A tryptophan set among helices, with a phenylalanine next to it and arginines nearby, is the landmark of this site on a VapC family toxin from a type II toxin-antitoxin system of an unclassified Azospirillum.

The target sequence: MTCVIDASVALKWFVDEEGSLRARSLVASGMDLIAPDLVVAEVCNAAWRLVRVNVLPEGEEVRIANRIGLAFSRLWPLDGLAPLAVSMARELGHPIYDCFYLALAEREMCRVATADLRFIERVAGSPWQDRIVHLEAFPA

The starting minibinder, 75 residues long: MKEYFTDEEYEKQAFKFSLLVTNFEIVNGKKGIKVDKDQQKFLNAKDEDEILKILKSMSKKEIKSIQKEFLELLQ

All structures and binding effects below were computed, and none has been checked by experiment.

At the start, the binder's first helix supplied most of the interface. Its Phe15 lay against target Phe14, Arg67, Leu70 and Ala71, its Leu19 against target Trp13, Arg24 and Val27, and its Asn23 hydrogen-bonded to target Arg24, Ser25 and the Leu21 backbone. Each round modified the best design so far, which I'll call the template.

Round 1 introduced L19W and T22D, and their predicted effect was to reduce binding greatly. Binder Leu19 had rested beside target Trp13, and binder Thr22 against target Arg24, but the variant could not be placed reliably. Tryptophan may have been too bulky for the leucine's space, although the aspartate could also have contributed.

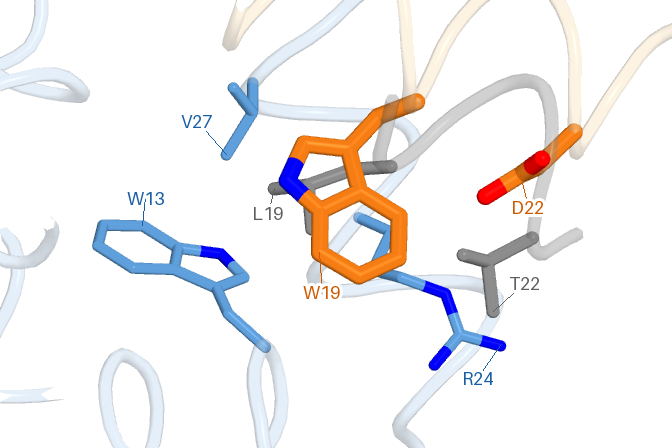
L19W and T22D near target Trp13, Arg24 and Val27, with old side chains gray, new ones orange and target residues blue. Each close-up shows one of several predicted models, with close polar atoms joined by dashes; the text goes by what most predictions agree on, which may be fewer bonds.

With K12V, F15V and N23I in round 2, the complex was expected to form far less readily. Binder Val12 lost the lysine's hydrogen bond to the backbone of target Phe72, and binder Val15 only grazed target Leu70. The binder sat differently, with its Ile23 against target Trp13, Phe14 and Arg24. That hydrophobic contact apparently could not make up for the lost ring and hydrogen bonds.

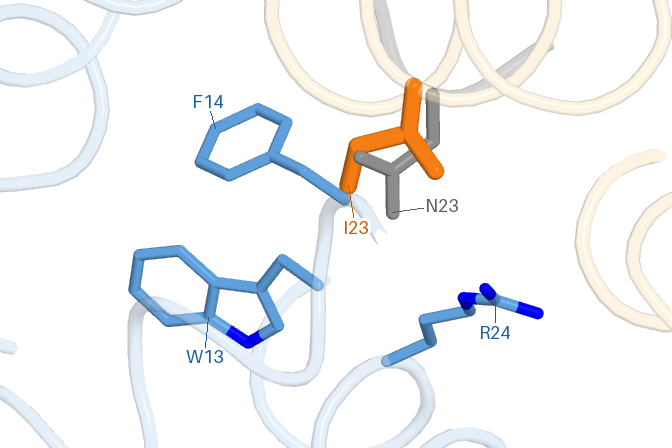
N23I near target Trp13, Phe14 and Arg24, with the old binder superimposed on the new pose.

In round 3, K16L, N23Q and E48K were predicted to impair binding severely. No trustworthy arrangement emerged. Binder Glu48 had formed a salt bridge with target Arg67, which lysine would tend to repel, and the longer glutamine may have misplaced the hydrogen bonds of binder Asn23. The loss of binder Lys16, formerly against target Val27 and Ala71, was a further suspect.

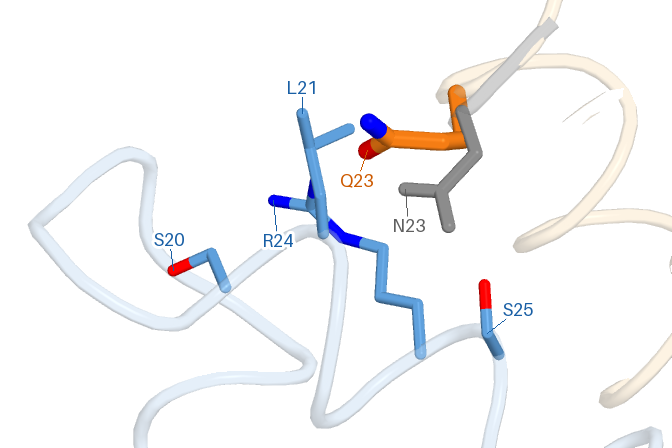
N23Q superimposed on the earlier pose, beside target Ser20, Leu21, Arg24 and Ser25.

Round 4 set K12V, L19D and V27F against the template: much weaker, by prediction. The model settled on no convincing complex. Binder Val27 had hardly reached target Leu21, so the likelier causes were a charge in the largely hydrophobic seat of binder Leu19 and the loss of binder Lys12's hydrogen bond.

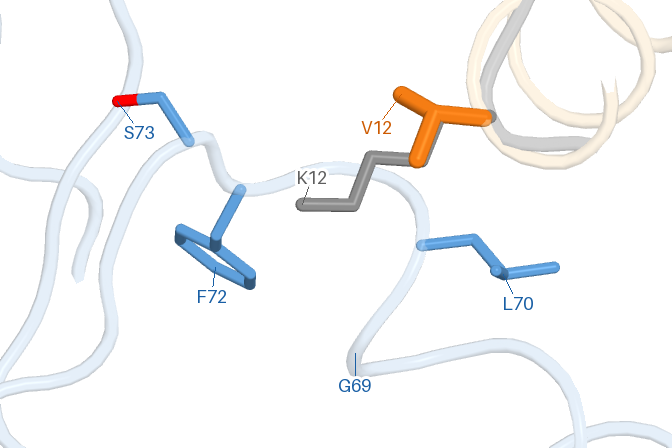
K12V superimposed on the earlier pose, beside target Gly69, Leu70, Phe72 and Ser73.

What T6N, S18E and E48F did to predicted binding in round 5 was improve it. Binder Ser18 had lacked a steady partner, whereas Glu18 formed salt bridges with target Arg63 and Arg67. Binder Phe48 gave up the old salt bridge but lay against target Arg67 and Leu70, and binder position 6 stayed off the interface. An arginine can pair its charged tip with a carboxylate while resting against a ring, so Glu18 and Phe48 may have complemented each other. All three substitutions entered the template.

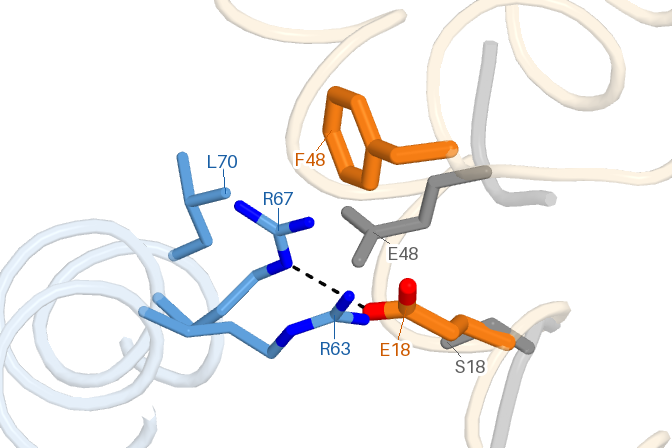
E48F and S18E with target Arg63, Arg67 and Leu70.

After K12N, F48Y and L71Q in round 6, the complex was predicted to form much less readily. Binder Asn12 hydrogen-bonded to the target backbone at Leu70 instead of Phe72, and binder Gln71 kept target Ala28 but lost Ser25. Binder Tyr48 retained the phenylalanine's partners, which pointed suspicion toward the other two substitutions.

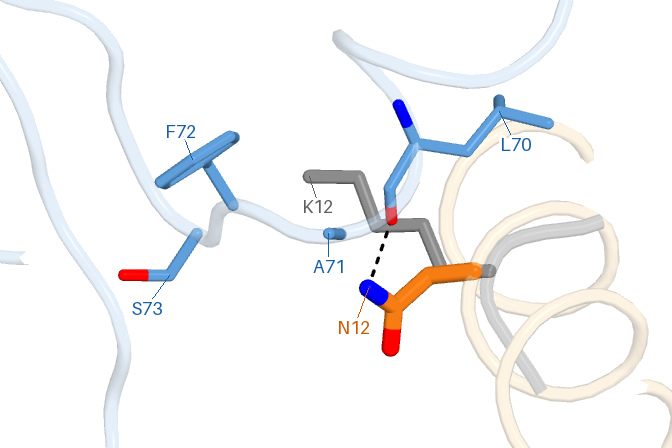
K12N with target Leu70, Ala71, Phe72 and Ser73.

K12A, F15M and L71F, in round 7, were expected to weaken binding a great deal. Binder Ala12 could not make the bond to target Phe72, and binder Met15 kept most of the ring's neighbors but lost target Trp13. Binder Phe71 added target Ser29, yet any benefit from that wider reach was apparently outweighed.

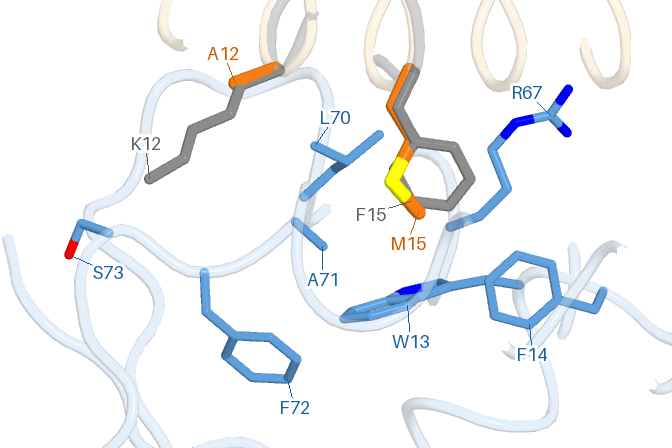
F15M and K12A with target residues including Trp13, Phe14, Leu70 and Phe72.

Round 8 compared F17I and Q67I with the template: stronger in the model. Binder Ile67 stayed against target Ala28 while giving up the glutamine's hydrogen bond to its backbone, and binder position 17 had no lasting target contact either way. Binder Glu11 also reached target Leu70, and binder Lys16 reached target Ala28. A nonpolar neighbor may have suited that alanine's methyl group, or the first helix may have shifted. Both substitutions were carried forward.

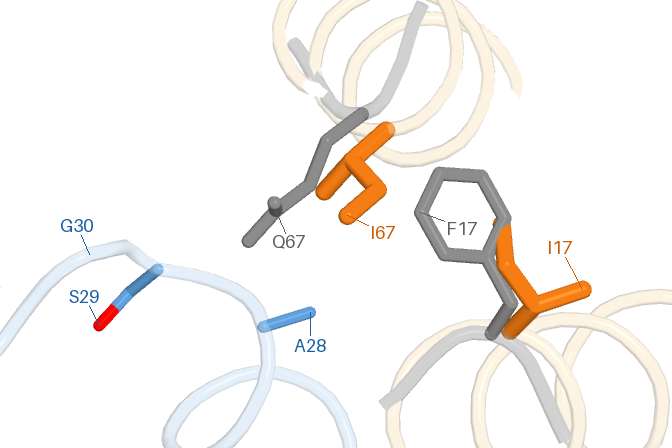
Q67I and F17I with target Ala28, Ser29 and Gly30.

The computed effect of E18A, I26V and F48Y in round 9 was to reduce binding. Binder Ala18 lost the salt bridges to target Arg63 and Arg67, while binder Val26 still touched target Leu21 and binder Tyr48 kept the ring's partners. The missing charge was the most plausible cause.

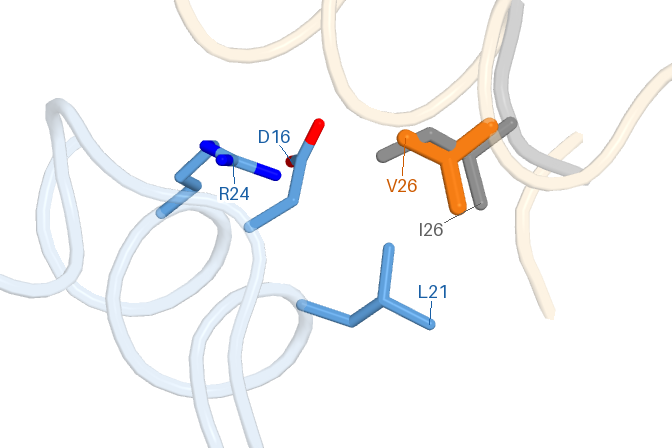
I26V with target Asp16, Leu21 and Arg24.

Given M1G, L19N and I66T in round 10, the binder was expected to form its complex less readily. Its positions 1 and 66 were off the interface before and after. Binder Asn19 kept target Arg24 and Val27 but lost Trp13, and binder Glu18 parted from target Arg67. A polar amide was presumably a poor stand-in for leucine beside the indole ring.

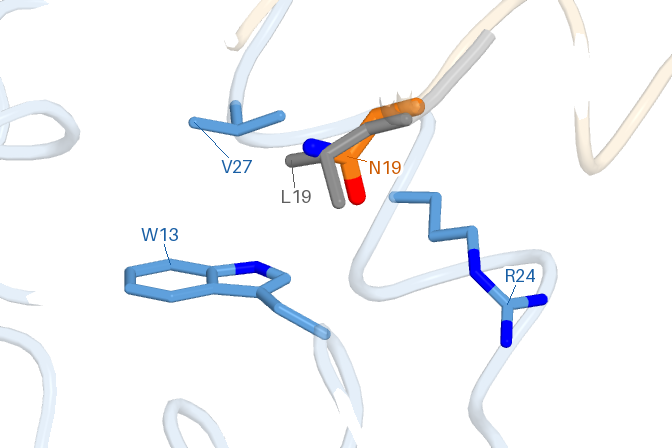
L19N with target Trp13, Arg24 and Val27.

In round 11, F24A, V35F and D36N were predicted to improve binding. None of these binder positions engaged the target steadily in either form, and binder Leu71 merely traded target Ala28 for Ser29. The contacts did not explain the gain. This variant became the template.

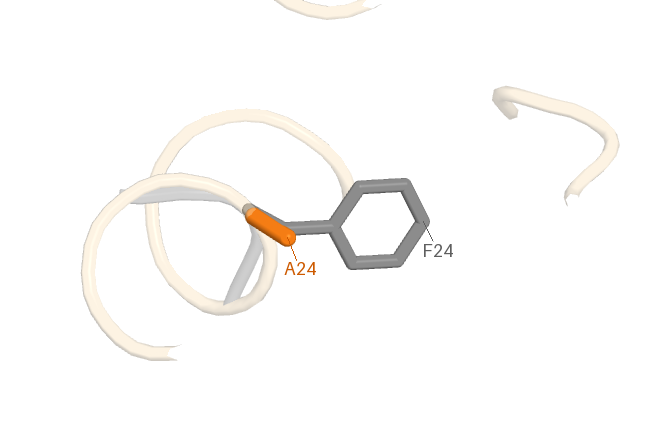
F24A, with no target residue close enough to be drawn.

Round 12 put E18D, L19R and Q75W against the template: far weaker, as modeled. Binder Asp18 kept the charge but lost the salt bridges, suggesting that glutamate's extra reach mattered. Binder Arg19 hydrogen-bonded to the backbone of target Trp13 but brought positive charge close to target Arg24. Binder Trp75 met target Arg22 and Ser25, whereas the glutamine had touched Ala140.

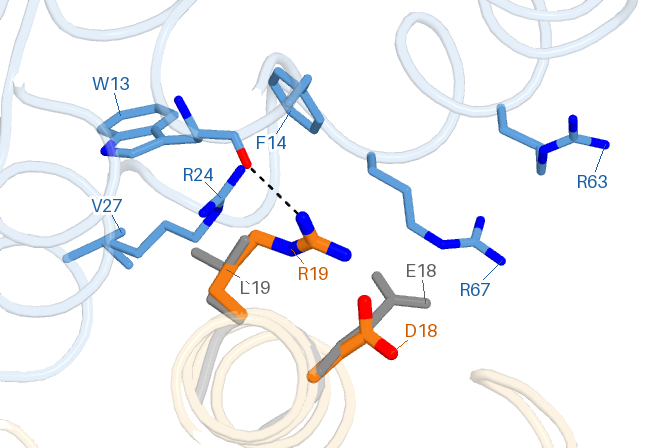
L19R and E18D with target residues including Trp13, Arg24, Arg63 and Arg67.

What E18S, F48E and I67Q did in round 13 was lower predicted binding. All three restored starting residues. Binder Ser18 lost the arginines, binder Glu48 regained its salt bridge to target Arg67 but left Leu70, and binder Gln67 only brushed target Ala28. This supported the value of the earlier substitutions as a group, without separating them.

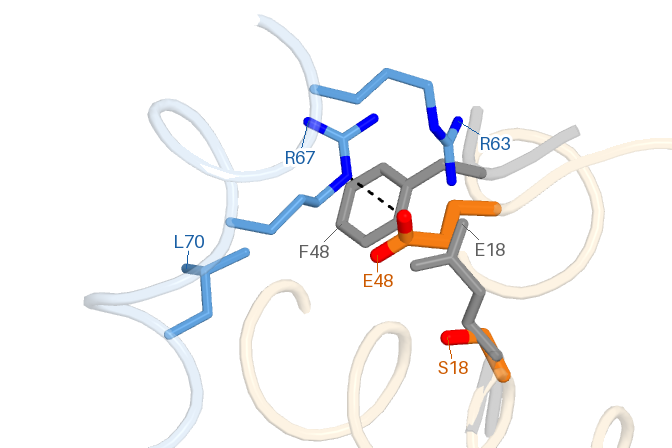
F48E and E18S with target Arg63, Arg67 and Leu70.

With K16W and L19E in round 14, the complex was predicted to form far less readily. The binder found no dependable position. Glutamate might have seemed a partner for target Arg24, but it would also have faced nonpolar Trp13 and Val27. The new tryptophan may additionally have crowded target Val27 and Ala28, where binder Lys16 had rested.

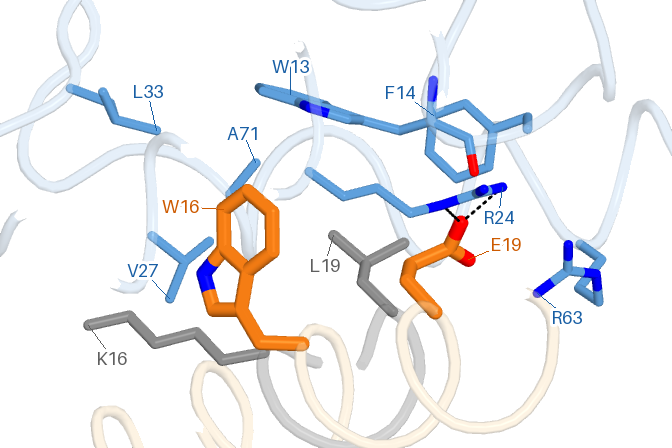
K16W and L19E with target residues including Trp13, Arg24, Val27 and Ala71.

L20P, F48M and Q75K, in round 15, were expected to damage binding badly. The modeled placement was too uncertain to read contacts from. Binder Leu20 had touched target Ala28 from within the main helix, which proline, lacking a backbone NH, could have distorted. The binder also gave up its ring beside target Arg67 and its glutamine beside target Ala140.

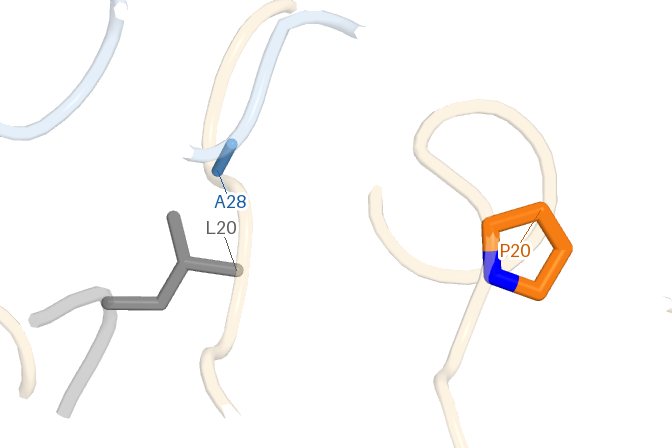
L20P superimposed on the earlier pose, beside target Ala28.

Round 16 weighed G32P, F48Y and Q75K against the template: about equivalent in predicted binding, so the template stayed. Binder Pro32 sat in a loop off the interface, binder Tyr48 still lay against target Arg67 and Leu70, and binder Lys75 let go of target Ala140. Unless opposing effects canceled, the added hydroxyl was tolerated and the terminal contact mattered little.

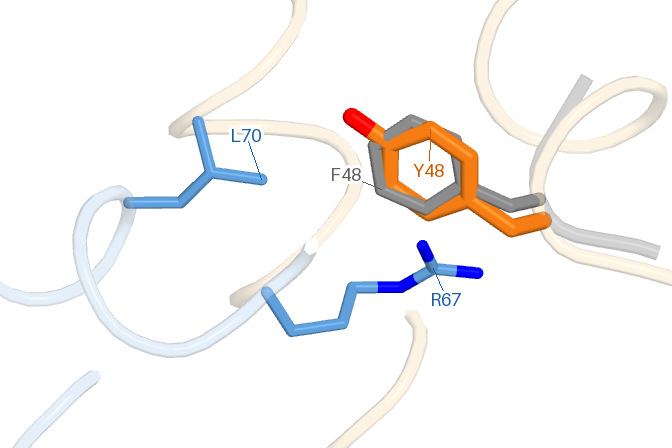
F48Y with target Arg67 and Leu70.

In round 17, the modeled effect of E18D, L19F and N23D was to cut binding sharply. No credible binding geometry was found. The substitutions shortened the binder's reach toward target Arg63 and Arg67, added bulk beside target Trp13, and removed the amide that could donate a hydrogen bond to the backbone of target Leu21. Any of these could have contributed.

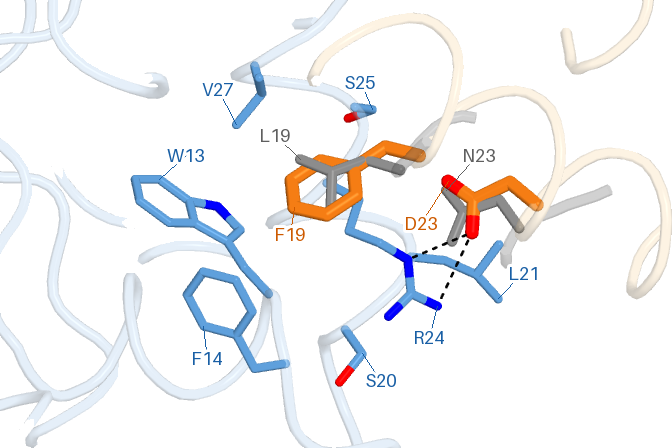
N23D and L19F with target residues including Trp13, Leu21, Arg24 and Ser25.

After N23V and I26E in round 18, the complex was expected to form much less readily. Binder Val23 still touched target Leu21 and Arg24 but made none of the asparagine's hydrogen bonds. Binder Glu26 stayed against target Leu21 while approaching the negative charge of target Asp16. Lost polar bonds and new repulsion were both plausible costs.

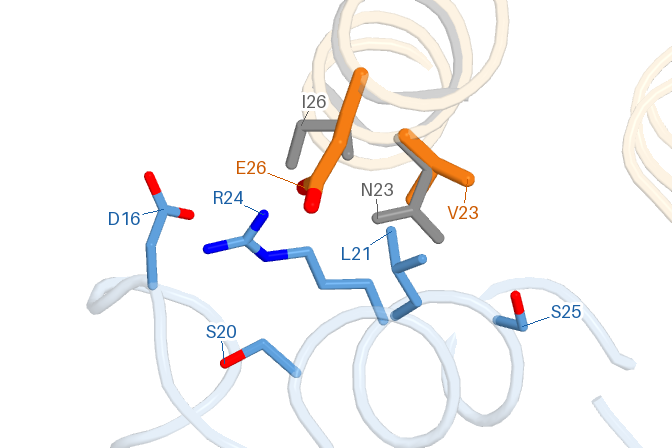
N23V and I26E with target Asp16, Ser20, Leu21, Arg24 and Ser25.

In round 19, F15V, F48Q and L71K were predicted to impair binding. Binder Val15 no longer reached target Phe14, binder Gln48 lost target Leu70 and scarcely met Arg67, and binder Lys71 touched target Ala28 in place of Ser25 and Ser29. Removing both rings likely left the hydrophobic patch less well covered, despite a new hydrogen bond from binder Lys12 to the backbone of target Ser73.

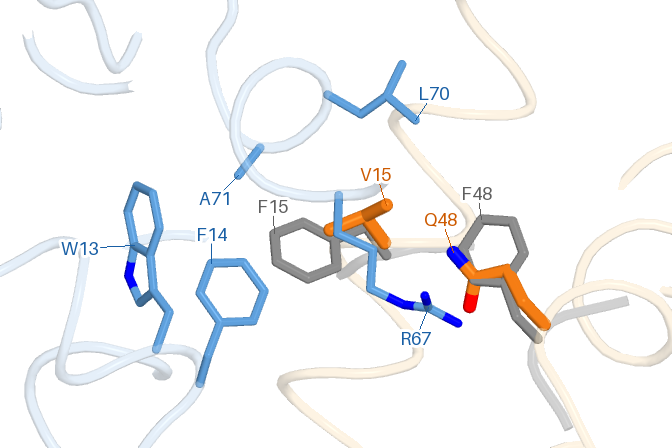
F15V and F48Q with target Trp13, Phe14, Arg67, Leu70 and Ala71.

The best design overall was the one from round 11, carrying T6N, F17I, S18E, F24A, V35F, D36N, E48F and Q67I. It was predicted to bind far better than the start, with a confidently modeled interface.

Its sequence: MKEYFNDEEYEKQAFKIELLVTNAEIVNGKKGIKFNKDQQKFLNAKDFDEILKILKSMSKKEIKSIIKEFLELLQ

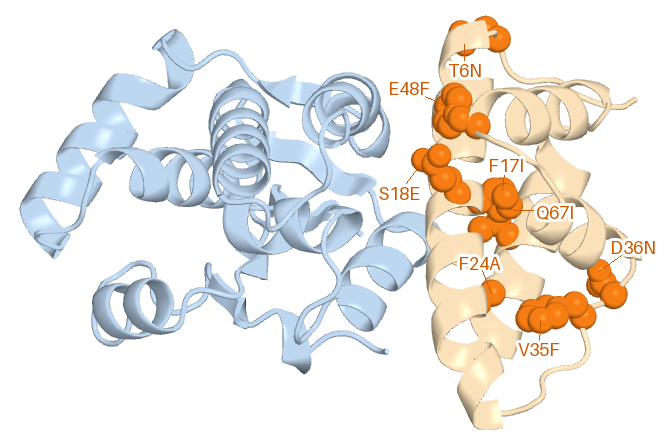
The final complex, with the target pale blue, the binder pale orange and side chains that differ from the start shown as orange spheres.

For this target, the predictions favored an unbroken binder helix presenting Phe15 to the patch around target Phe14 and Leu70, and Leu19 to target Trp13 and Val27. Around them, they favored well-placed polar groups: binder Lys12 for the backbone of target Phe72, binder Asn23 for target Leu21, Arg24 and Ser25, and binder Glu18, long enough to reach target Arg63 and Arg67. At the edges, the preferred binder had an aromatic ring at position 48 and aliphatic side chains at 26, 67 and 71.

Predicted binding fell in every variant that made binder position 19 charged, polar or aromatic, or that replaced binder Lys12, Phe15, Glu18 or Asn23. The predictions also argued against proline in the main helix and like charges near target Arg24 or Asp16. Since substitutions always came in groups, each of these preferences is an inference, best supported where several rounds agreed.